# Fitting a helical minibinder to a T9SS sorting domain

The site on this T9SS type A sorting domain-containing protein from Bacteroidota posed a mixed chemical problem. Its strands and loops set greasy side chains beside hydroxyls and positive charges, and a binder had to cover the former without leaving the latter buried and unpaired.

Target: MPDTEDALNAFLGNGLFLVNLPKYFFDEELQFNLVNVAGERIWQNESVGQPSMIFEMGQIPTGFYILTVSSGKLKRSTLVLSNQGY

Starting binder, 82 residues: MSEEEFVAKVGIFLIRKKAERLDEAESEKEWEAVVSSSSPRLVRMVNYFGSPERALEIGKEIMREDFGFSEEEVEEVLEEIA

Predicted structure:
């Protein structure tokens, strides 16, 4: 696995969505897509990448999600857990 | 490790394998196809986490049918998780 500091990771909790980006996404125009296990897109955002990003998000059911971050043809995806008592 | 914890870790492994497939998508249409390709089985597996034996069988099916694992590769994954 790559160095943890240069990897995509994200956390959902307390109404916040925290995303840590690898360096190749810094200063890039990015699309964020969060999907549940049923394949439904439950959240989408477009922002310029920064090392650590925080998004306000309402209550998200406890469970497993996949975040995909895209810049042109480059895509990276990661598992996201909602921390609502799990 | 409890059976429920074991099955949850199998689920996490599968979701991570799906994430790897999503990274390989070269278009939005391909990405959407990958997003939905194993979703019915994943939904069923999650719904059966209270019945670990059934959830595990679904997980093995996903490995073989959706990700092309051999039976030997399935066993290796399960041994590493256990």
């Amino acid at each position: 696995m790559p160095d943890t500091e240069d990897a995509l990771n994200a956390f959902l909790g307390n109404g916040l969505f925290l995303v840590n980006l690898p360096k190749y996404f810094f200063d890039e125009e990015l699309q964020f897509n969060l999907v549940n296990v049923a394949g439904e897109r439950i959240w989408q955002n477009e922002s310029v990448g920064q090392p650590s990003m925080i998004f306000e998000m309402g209550q998200i059911p406890t469970g497993f999600y996949i975040l995909t971050v895209s810049s042109g043809k480059l895509k990276r995806s990661t598992l996201v857990l909602s921390n609502q008592g799990y | 490790m409890s059976e429920e914890e074991f099955v949850a870790k199998v689920g996490i492994f599968l979701i991570r394998k799906k994430a790897e497939r999503l990274d390989e998508a070269e278009s939005e249409k391909e990405w959407e196809a990958v997003v939905s390709s194993s979703s019915p089985r994943l939904v069923r597996m999650v719904n059966y986490f209270g019945s670990p034996e059934r959830a595990l069988e679904i997980g093995k099916e996903i490995m073989r049918e959706d990700f092309g694992f051999s039976e030997e590769e399935v066993e290796e994954v399960l041994e590493e998780i256990a």

Nothing here was made or tested; structures and outcomes alike were computed. Each candidate was built on the best design so far, the incumbent, and compared with it. Mutated residues are always the binder's, and the residues they touched are the target's.

## Candidate 1

Phenylalanine went in place of Ile15, isoleucine in place of Ala25 and glycine in place of Ser39. Ile15 had packed against Phe64, Ile66 and Leu79, Ala25 had grazed Lys75, and Ser39 had touched Ala38 and hydrogen-bonded to Val37's backbone.

Once these were introduced, the predicted interaction weakened, and no reliable pose emerged. The ring may have been too bulky, or the serine's bond missed.

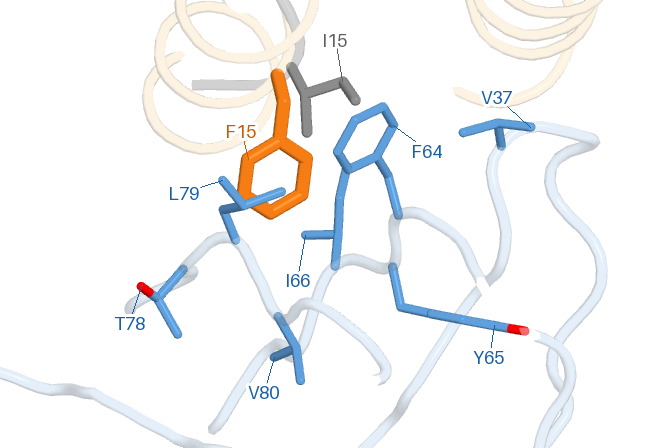
Phenylalanine in place of Ile15, overlaid on the incumbent's pose near target Phe64, Ile66 and Leu79 (old side chain gray, new orange, target blue). In every panel, a dashed line is a polar contact in that particular model; the text goes by what most predictions agree on, which may be fewer bonds.

## Candidate 2

This one had glutamate in place of Asp23 and tyrosine in place of Ala25, the loop residue beside Lys75. Asp23 had rested against Arg76 and Ser77, hydrogen-bonding to Ser77's side chain and backbone.

The swap gave a weaker predicted binder with an uncertain placement. Glutamate kept the charge, but its extra carbon perhaps overshot Ser77.

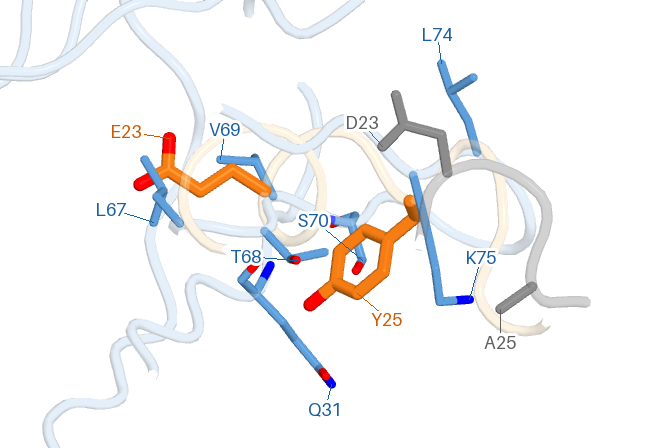
Glutamate in place of Asp23 and tyrosine in place of Ala25, overlaid on the incumbent's pose near target Thr68, Leu74 and Lys75.

## Candidate 3

Next came lysine in place of Arg16, glutamate in place of Lys18 and glycine in place of Glu28. The old residues had respectively brushed Leu79, leaned on Ile66 and formed a salt bridge with target Arg41.

Where these mutations were made, predicted affinity slipped, leaving no trustworthy complex. Glycine could not keep the salt bridge and may also have loosened the second helix.

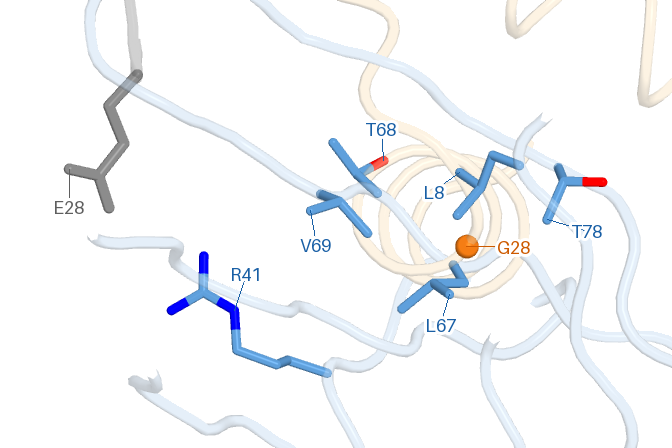
Glycine in place of Glu28, overlaid on the incumbent's pose near target Arg41.

## Candidate 4

Glutamate went in place of Ile15, which had covered Phe64, Ile66 and Leu79, and tyrosine in place of Arg16, at Leu79's edge.

Modelled binding was impaired, and the pose was unresolved. Burying a carboxylate among greasy side chains was the likeliest cost.

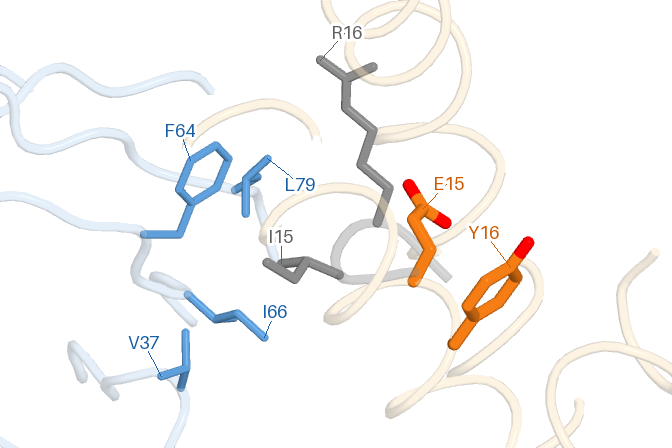
Glutamate in place of Ile15 and tyrosine in place of Arg16, with target Phe64, Ile66 and Leu79.

## Candidate 5

The mutations were leucine in place of Lys18 and isoleucine in place of Leu22. Both old residues had touched Ile66, and Leu22 also Ser77.

Recognition of the target was predicted to deteriorate, with no dependable geometry. Shape may have mattered more than greasiness, since isoleucine branches closer to the backbone than leucine.

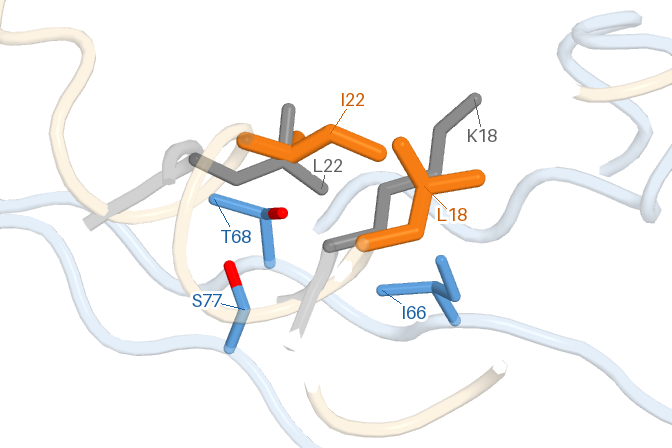
Isoleucine in place of Leu22 and leucine in place of Lys18, overlaid on the incumbent's pose near target Ile66 and Ser77.

## Candidate 6

Serine went in place of Leu22, histidine in place of Asp23 and tyrosine in place of Trp31. The first two had met Ile66, Arg76 and Ser77 between them. Trp31 had lain across target Asn33, Val35, Thr68 and Lys75, hydrogen-bonding to Thr68.

With these introduced, the computed interaction weakened and the binder found no clear position. Smaller side chains at 22 and 31 probably covered less surface.

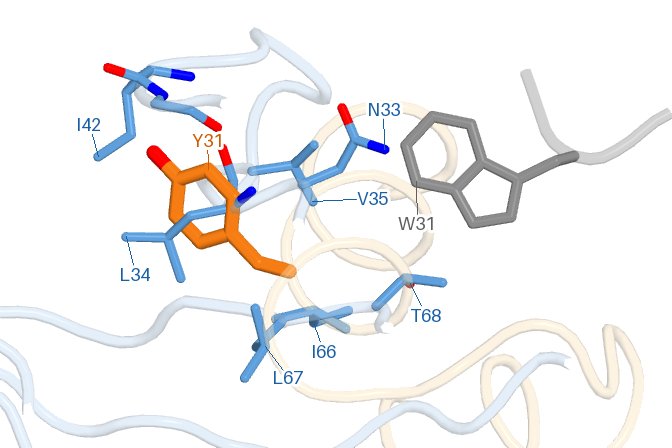
Tyrosine in place of Trp31, overlaid on the incumbent's pose near target Asn33, Val35 and Thr68.

## Candidate 7

This candidate had arginine in place of both Ala33 and Glu79, neither of which had steadily touched the target.

The swap yielded a stronger predicted binder, which became the incumbent. Neither arginine made steady contact either, so the interface offered no explanation; an effect on overall charge or helix stability was possible.

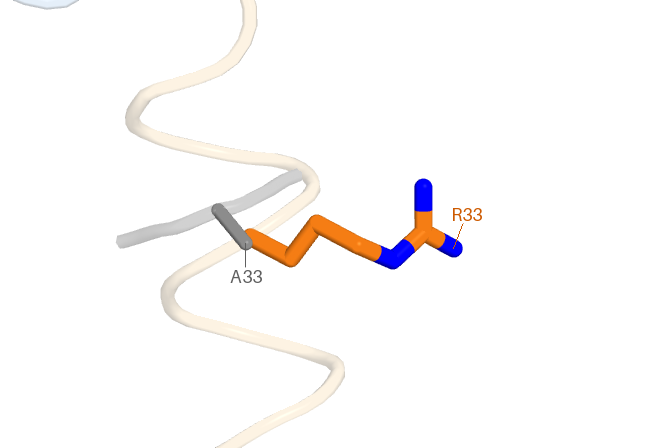
Arginine in place of Ala33, with no target residue close enough to draw.

## Candidate 8

The first helix took lysine in place of Arg16, valine in place of Ala19, asparagine in place of Leu22 and glycine in place of Asp23. In the new incumbent these had rested on Leu79, Ser77, Ile66 and the Arg76–Ser77 pair, respectively.

Predicted affinity fell steeply, with no credible pose. Removing both a hydrophobic contact and the carboxylate that held Ser77 probably contributed.

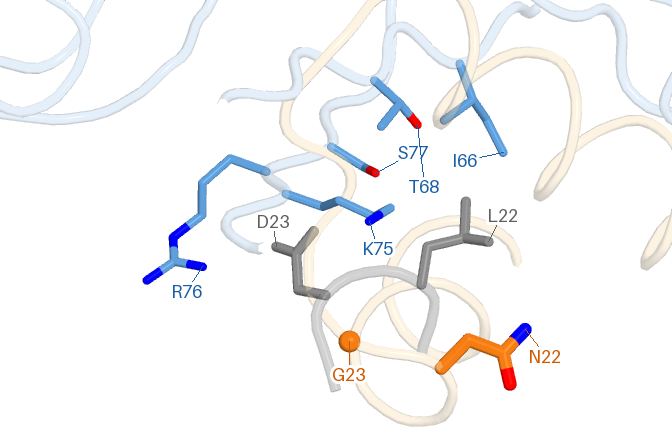
Glycine in place of Asp23 and asparagine in place of Leu22, overlaid on the incumbent's pose near target Ile66, Arg76 and Ser77.

## Candidate 9

Tryptophan went in place of Arg16, which had packed against Leu79, and glutamate in place of Asp23, Ser77's hydrogen-bond partner.

Modelled binding was badly impaired and the placement doubtful. This echoed candidate 2 and suggested that the acid's length mattered, though tryptophan could also have been responsible.

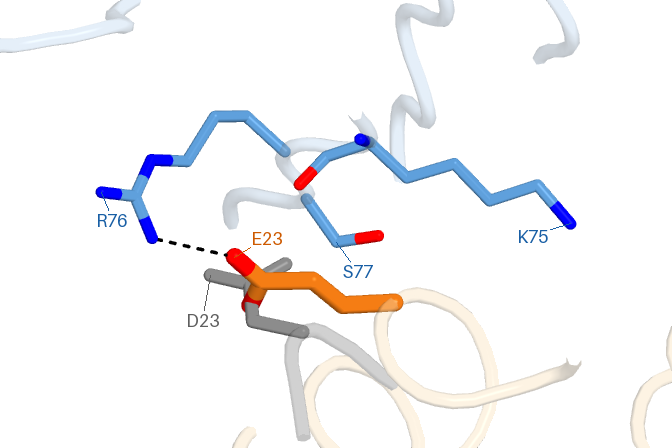
Glutamate in place of Asp23, with target Lys75, Arg76 and Ser77.

## Candidate 10

Here were threonine in place of Ile15, phenylalanine in place of Ala19, glutamate in place of Asp23 and isoleucine in place of Val46. Ile15 had covered the Phe64 patch, Ala19 and Asp23 had met Ser77, and Val46 had touched Val37.

Recognition was expected to deteriorate sharply, and no convincing complex formed. Threonine offered less hydrophobic surface, while phenylalanine may have crowded the target's strand.

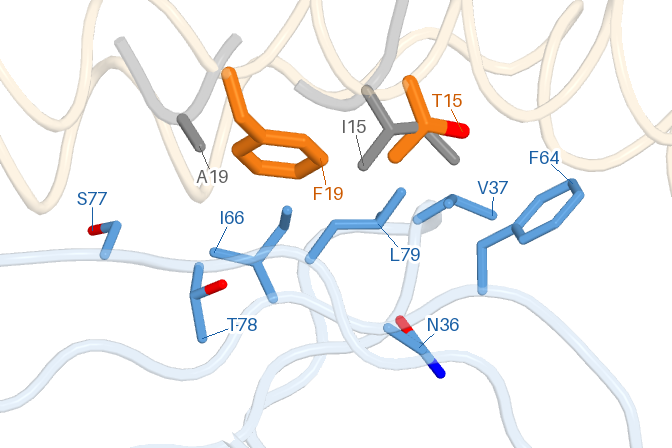
Threonine in place of Ile15 and phenylalanine in place of Ala19, with target Phe64, Ile66, Ser77 and Leu79.

## Candidate 11

Serine went in place of Ala8, leucine in place of Ile12, phenylalanine in place of Ala19 and asparagine in place of Asp23. Ala8 had skimmed Phe64, Ile12 had packed against Phe64 and Leu79, and the other two had touched Ser77.

Once these were in, the predicted interaction weakened greatly, without a settled pose. Asparagine kept aspartate's size but lacked its charge, a plausible cost near target Lys75 and Arg76, alongside crowding at 19.

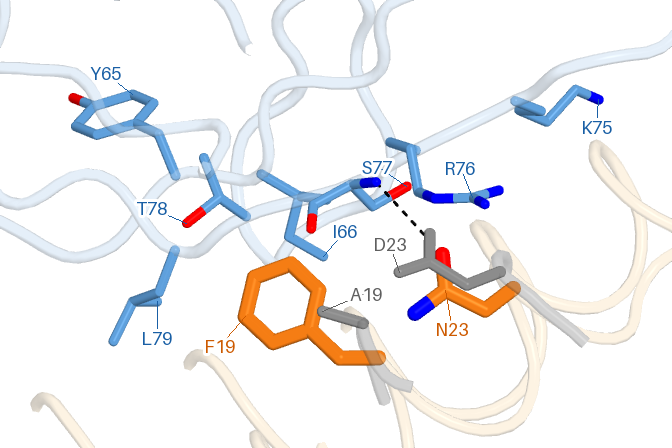
Asparagine in place of Asp23 and phenylalanine in place of Ala19, with target Lys75, Arg76 and Ser77.

## Candidate 12

This one had lysine in place of Ile12, aspartate in place of Ser27 and histidine in place of the binder's Arg41. Only Ile12 had made steady contact, with Phe64 and Leu79.

The result was a much weaker predicted binder that could not be placed reliably. A charge on the hydrophobic patch was the obvious suspect.

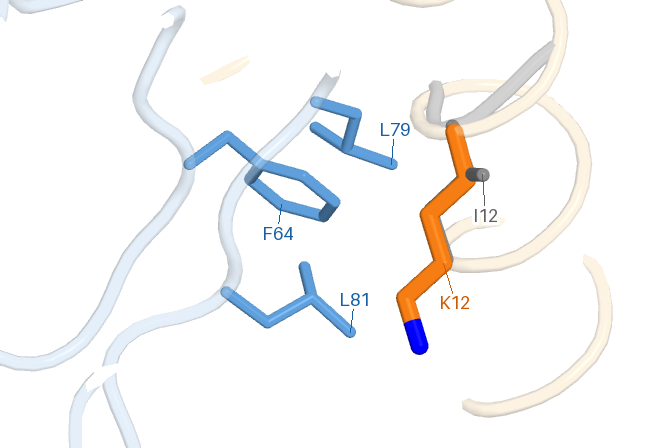
Lysine in place of Ile12, overlaid on the incumbent's pose near target Phe64, Leu79 and Leu81.

## Candidate 13

Arginine went in place of Ala8, threonine in place of Ser38 and glutamate in place of Arg54. Ala8 had just reached Phe64; the others had no steady partner.

Predicted affinity climbed, and this became the incumbent. Arg8 packed against Phe64, and binder Leu42 gained contact with Val37, while Thr38 and Glu54 made no steady contact. Arginine's long side chain can lie along an aromatic ring, which may have helped, though it was not tried alone.

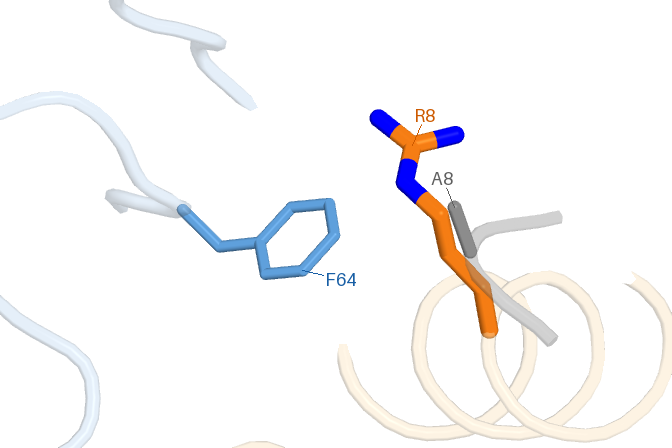
Arginine in place of Ala8, with target Phe64.

## Candidate 14

The mutations were leucine in place of Gly11, arginine in place of Lys18, alanine in place of Tyr48 and leucine in place of Phe69. Only Lys18 had a steady partner, Ile66.

Computed binding was severely impaired, with no dependable pose. The contacts did not explain it, but removing two aromatic side chains might have destabilized the binder's own fold.

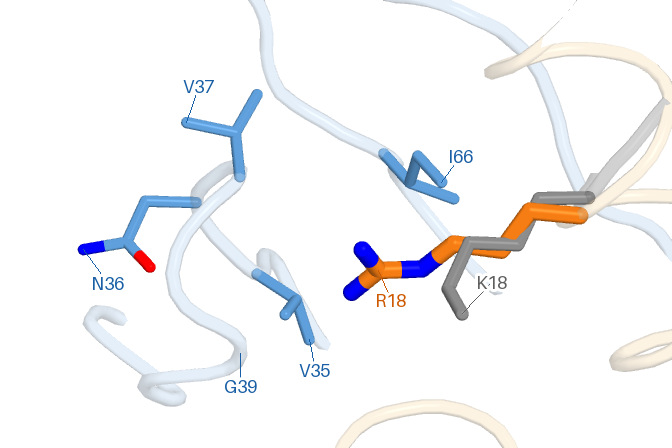
Arginine in place of Lys18, with target Val35, Val37 and Ile66.

## Candidate 15

Glutamine went in place of Arg8, lysine in place of Arg16, arginine in place of Glu26 and serine in place of the binder's Val35. These had respectively touched Phe64, touched Leu79, grazed Lys73, and packed against target Val35 and Gly39.

Recognition was predicted to deteriorate greatly. Gln8 still met Phe64, but Lys16 and Ser35 made only glancing contacts and Arg26 no steady one. Binder Ala19 lost its packing on Ser77, and Ser39 on Ala38. Thinner packing apparently outweighed new contacts from binder Thr38 to Ala38 and from Lys18, by hydrogen bond, to Val37's backbone.

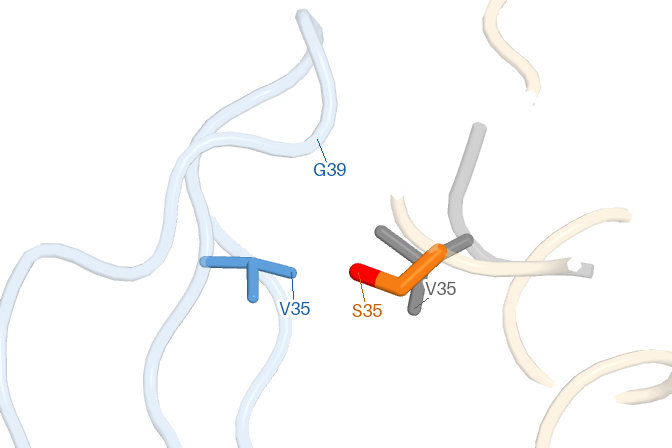
Serine in place of binder Val35, with target Val35 and Gly39.

## Candidate 16

Leucine went in place of Gly11, Ile15 and the binder's Val35, with arginine in place of Lys18. Gly11 had lacked a partner, Ile15 had covered Phe64, Ile66 and Leu79, Lys18 had touched Ile66, and Val35 had met target Val35 and Gly39.

Once these were introduced, the predicted interaction strengthened greatly, making this the incumbent. Leu11 reached Phe64, Leu15 kept Phe64 and Leu79, and Leu35 kept valine's partners. Arg18 lay on Ile66 and hydrogen-bonded to Val37's backbone. Binder Ser39 bonded to Ala38's backbone, while Ala19 and Leu42 loosened from Ser77 and Val37.

Fuller hydrophobic coverage and leucine's preference for helices plausibly helped. Leu11 and Arg18 had also appeared in candidate 14, so any benefit from them depended on the accompanying mutations.

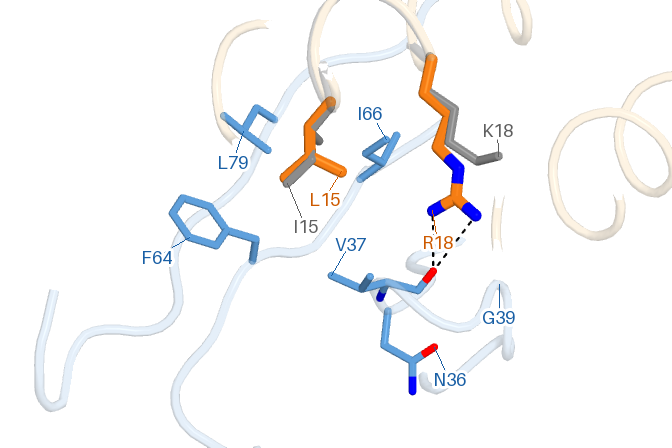
Leucine in place of Ile15 and arginine in place of Lys18, with target Val37, Phe64, Ile66 and Leu79.

## Candidate 17

Lysine went in place of Arg18, which had bridged Ile66 and Val37's backbone, and phenylalanine in place of Leu42, which had skimmed Val37.

The swap left a weaker predicted binder. Lys18 kept Ile66 but lacked the hydrogen bond, and Phe42 still only skimmed Val37. Binder Ser39 lost its bond to Ala38, though Ala19 regained Ser77. The missing backbone bonds were the likeliest cause.

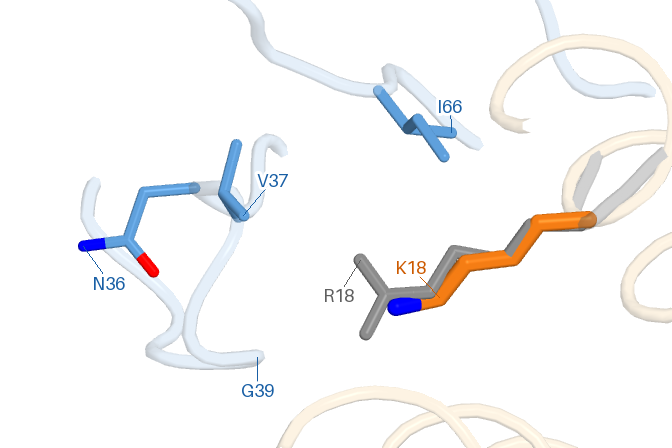
Lysine in place of Arg18, with target Val37 and Ile66.

## Candidate 18

This one had leucine in place of Arg8, isoleucine in place of Arg18, phenylalanine in place of Glu26 and glutamine in place of Ser39. Arg8 had touched Phe64 and Glu26 had grazed Lys73, while Arg18 and Ser39 had bonded to the backbone of Val37 and Ala38.

Predicted affinity dropped sharply, and the pose became uncertain. Isoleucine's side chain could not hydrogen-bond, and glutamine was probably too long to stand in for serine.

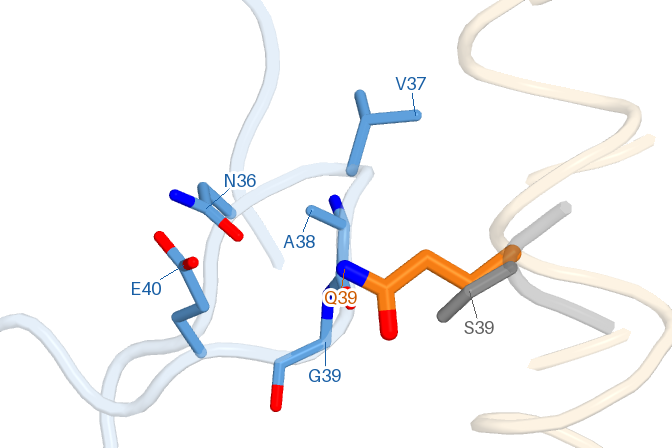
Glutamine in place of Ser39, overlaid on the incumbent's pose near target Val37, Ala38 and Gly39.

## Candidate 19

Alanine went in place of Arg8, lysine in place of Arg18 and methionine in place of Ala19. Arg8 had met Phe64, Arg18 had met Val37 and Ile66, and Ala19 had brushed Ile66 and Ser77.

Modelled binding was heavily impaired, with no reliable placement. Both arginine contacts were probably diminished, and methionine may have crowded the strand, as suspected of phenylalanine earlier.

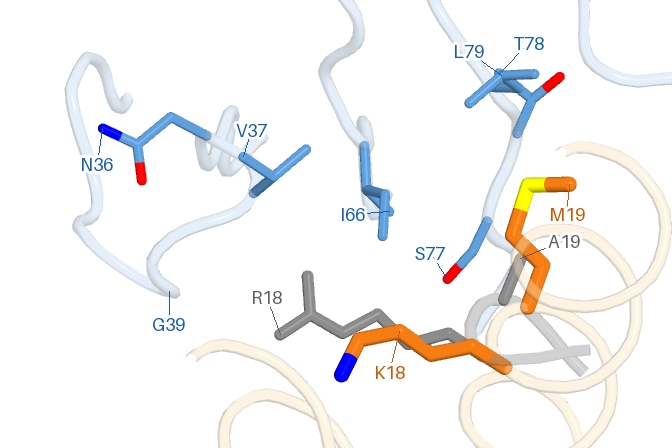
Methionine in place of Ala19 and lysine in place of Arg18, with target Val37, Ile66 and Ser77.

## What this target wanted

The overall best was candidate 16, which also carried the mutations of candidates 7 and 13. It was predicted to bind far better than the start, with a confidently modelled interface.

Final binder: MSEEEFVRKVLIFLLRKRAERLDEAESEKEWERVLSSTSPRLVRMVNYFGSPEEALEIGKEIMREDFGFSEEEVEEVLREIA

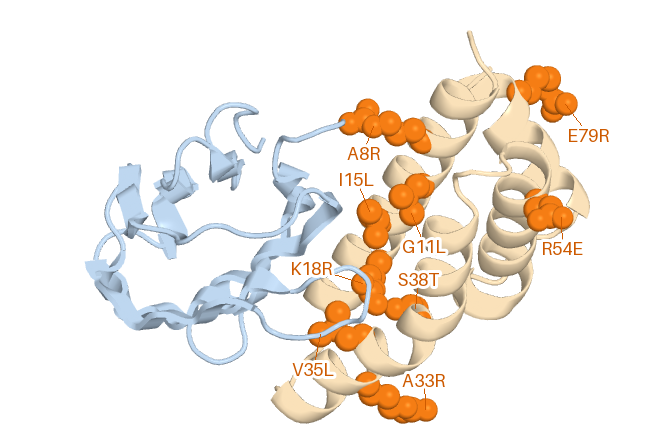
The whole final complex, target pale blue and binder pale orange, with side chains that differ from the start as orange spheres.

The predictions favored aliphatic coverage of the target's Phe64, Ile66 and Leu79 by binder Leu11, Ile12, Leu15 and Leu22, with Arg8 at the rim. Polar contacts flanked this patch: binder Asp23 held Ser77, Arg18 and Ser39 bonded to the backbone of the target's Val37–Ala38 loop, and Glu28 and Glu32 paired with target Arg41. Binder Trp31 spanned target Asn33, Val35, Thr68 and Lys75, while Leu35 and Val43 packed around the same Val37–Ala38 loop.

The predictions disfavored candidates with charge at binder positions 12 or 15, anything larger than alanine at 19, a replacement for Asp23, or smaller side chains at 22, 31 or 35. Since mutations always came in groups, these preferences remained inferences about individual positions.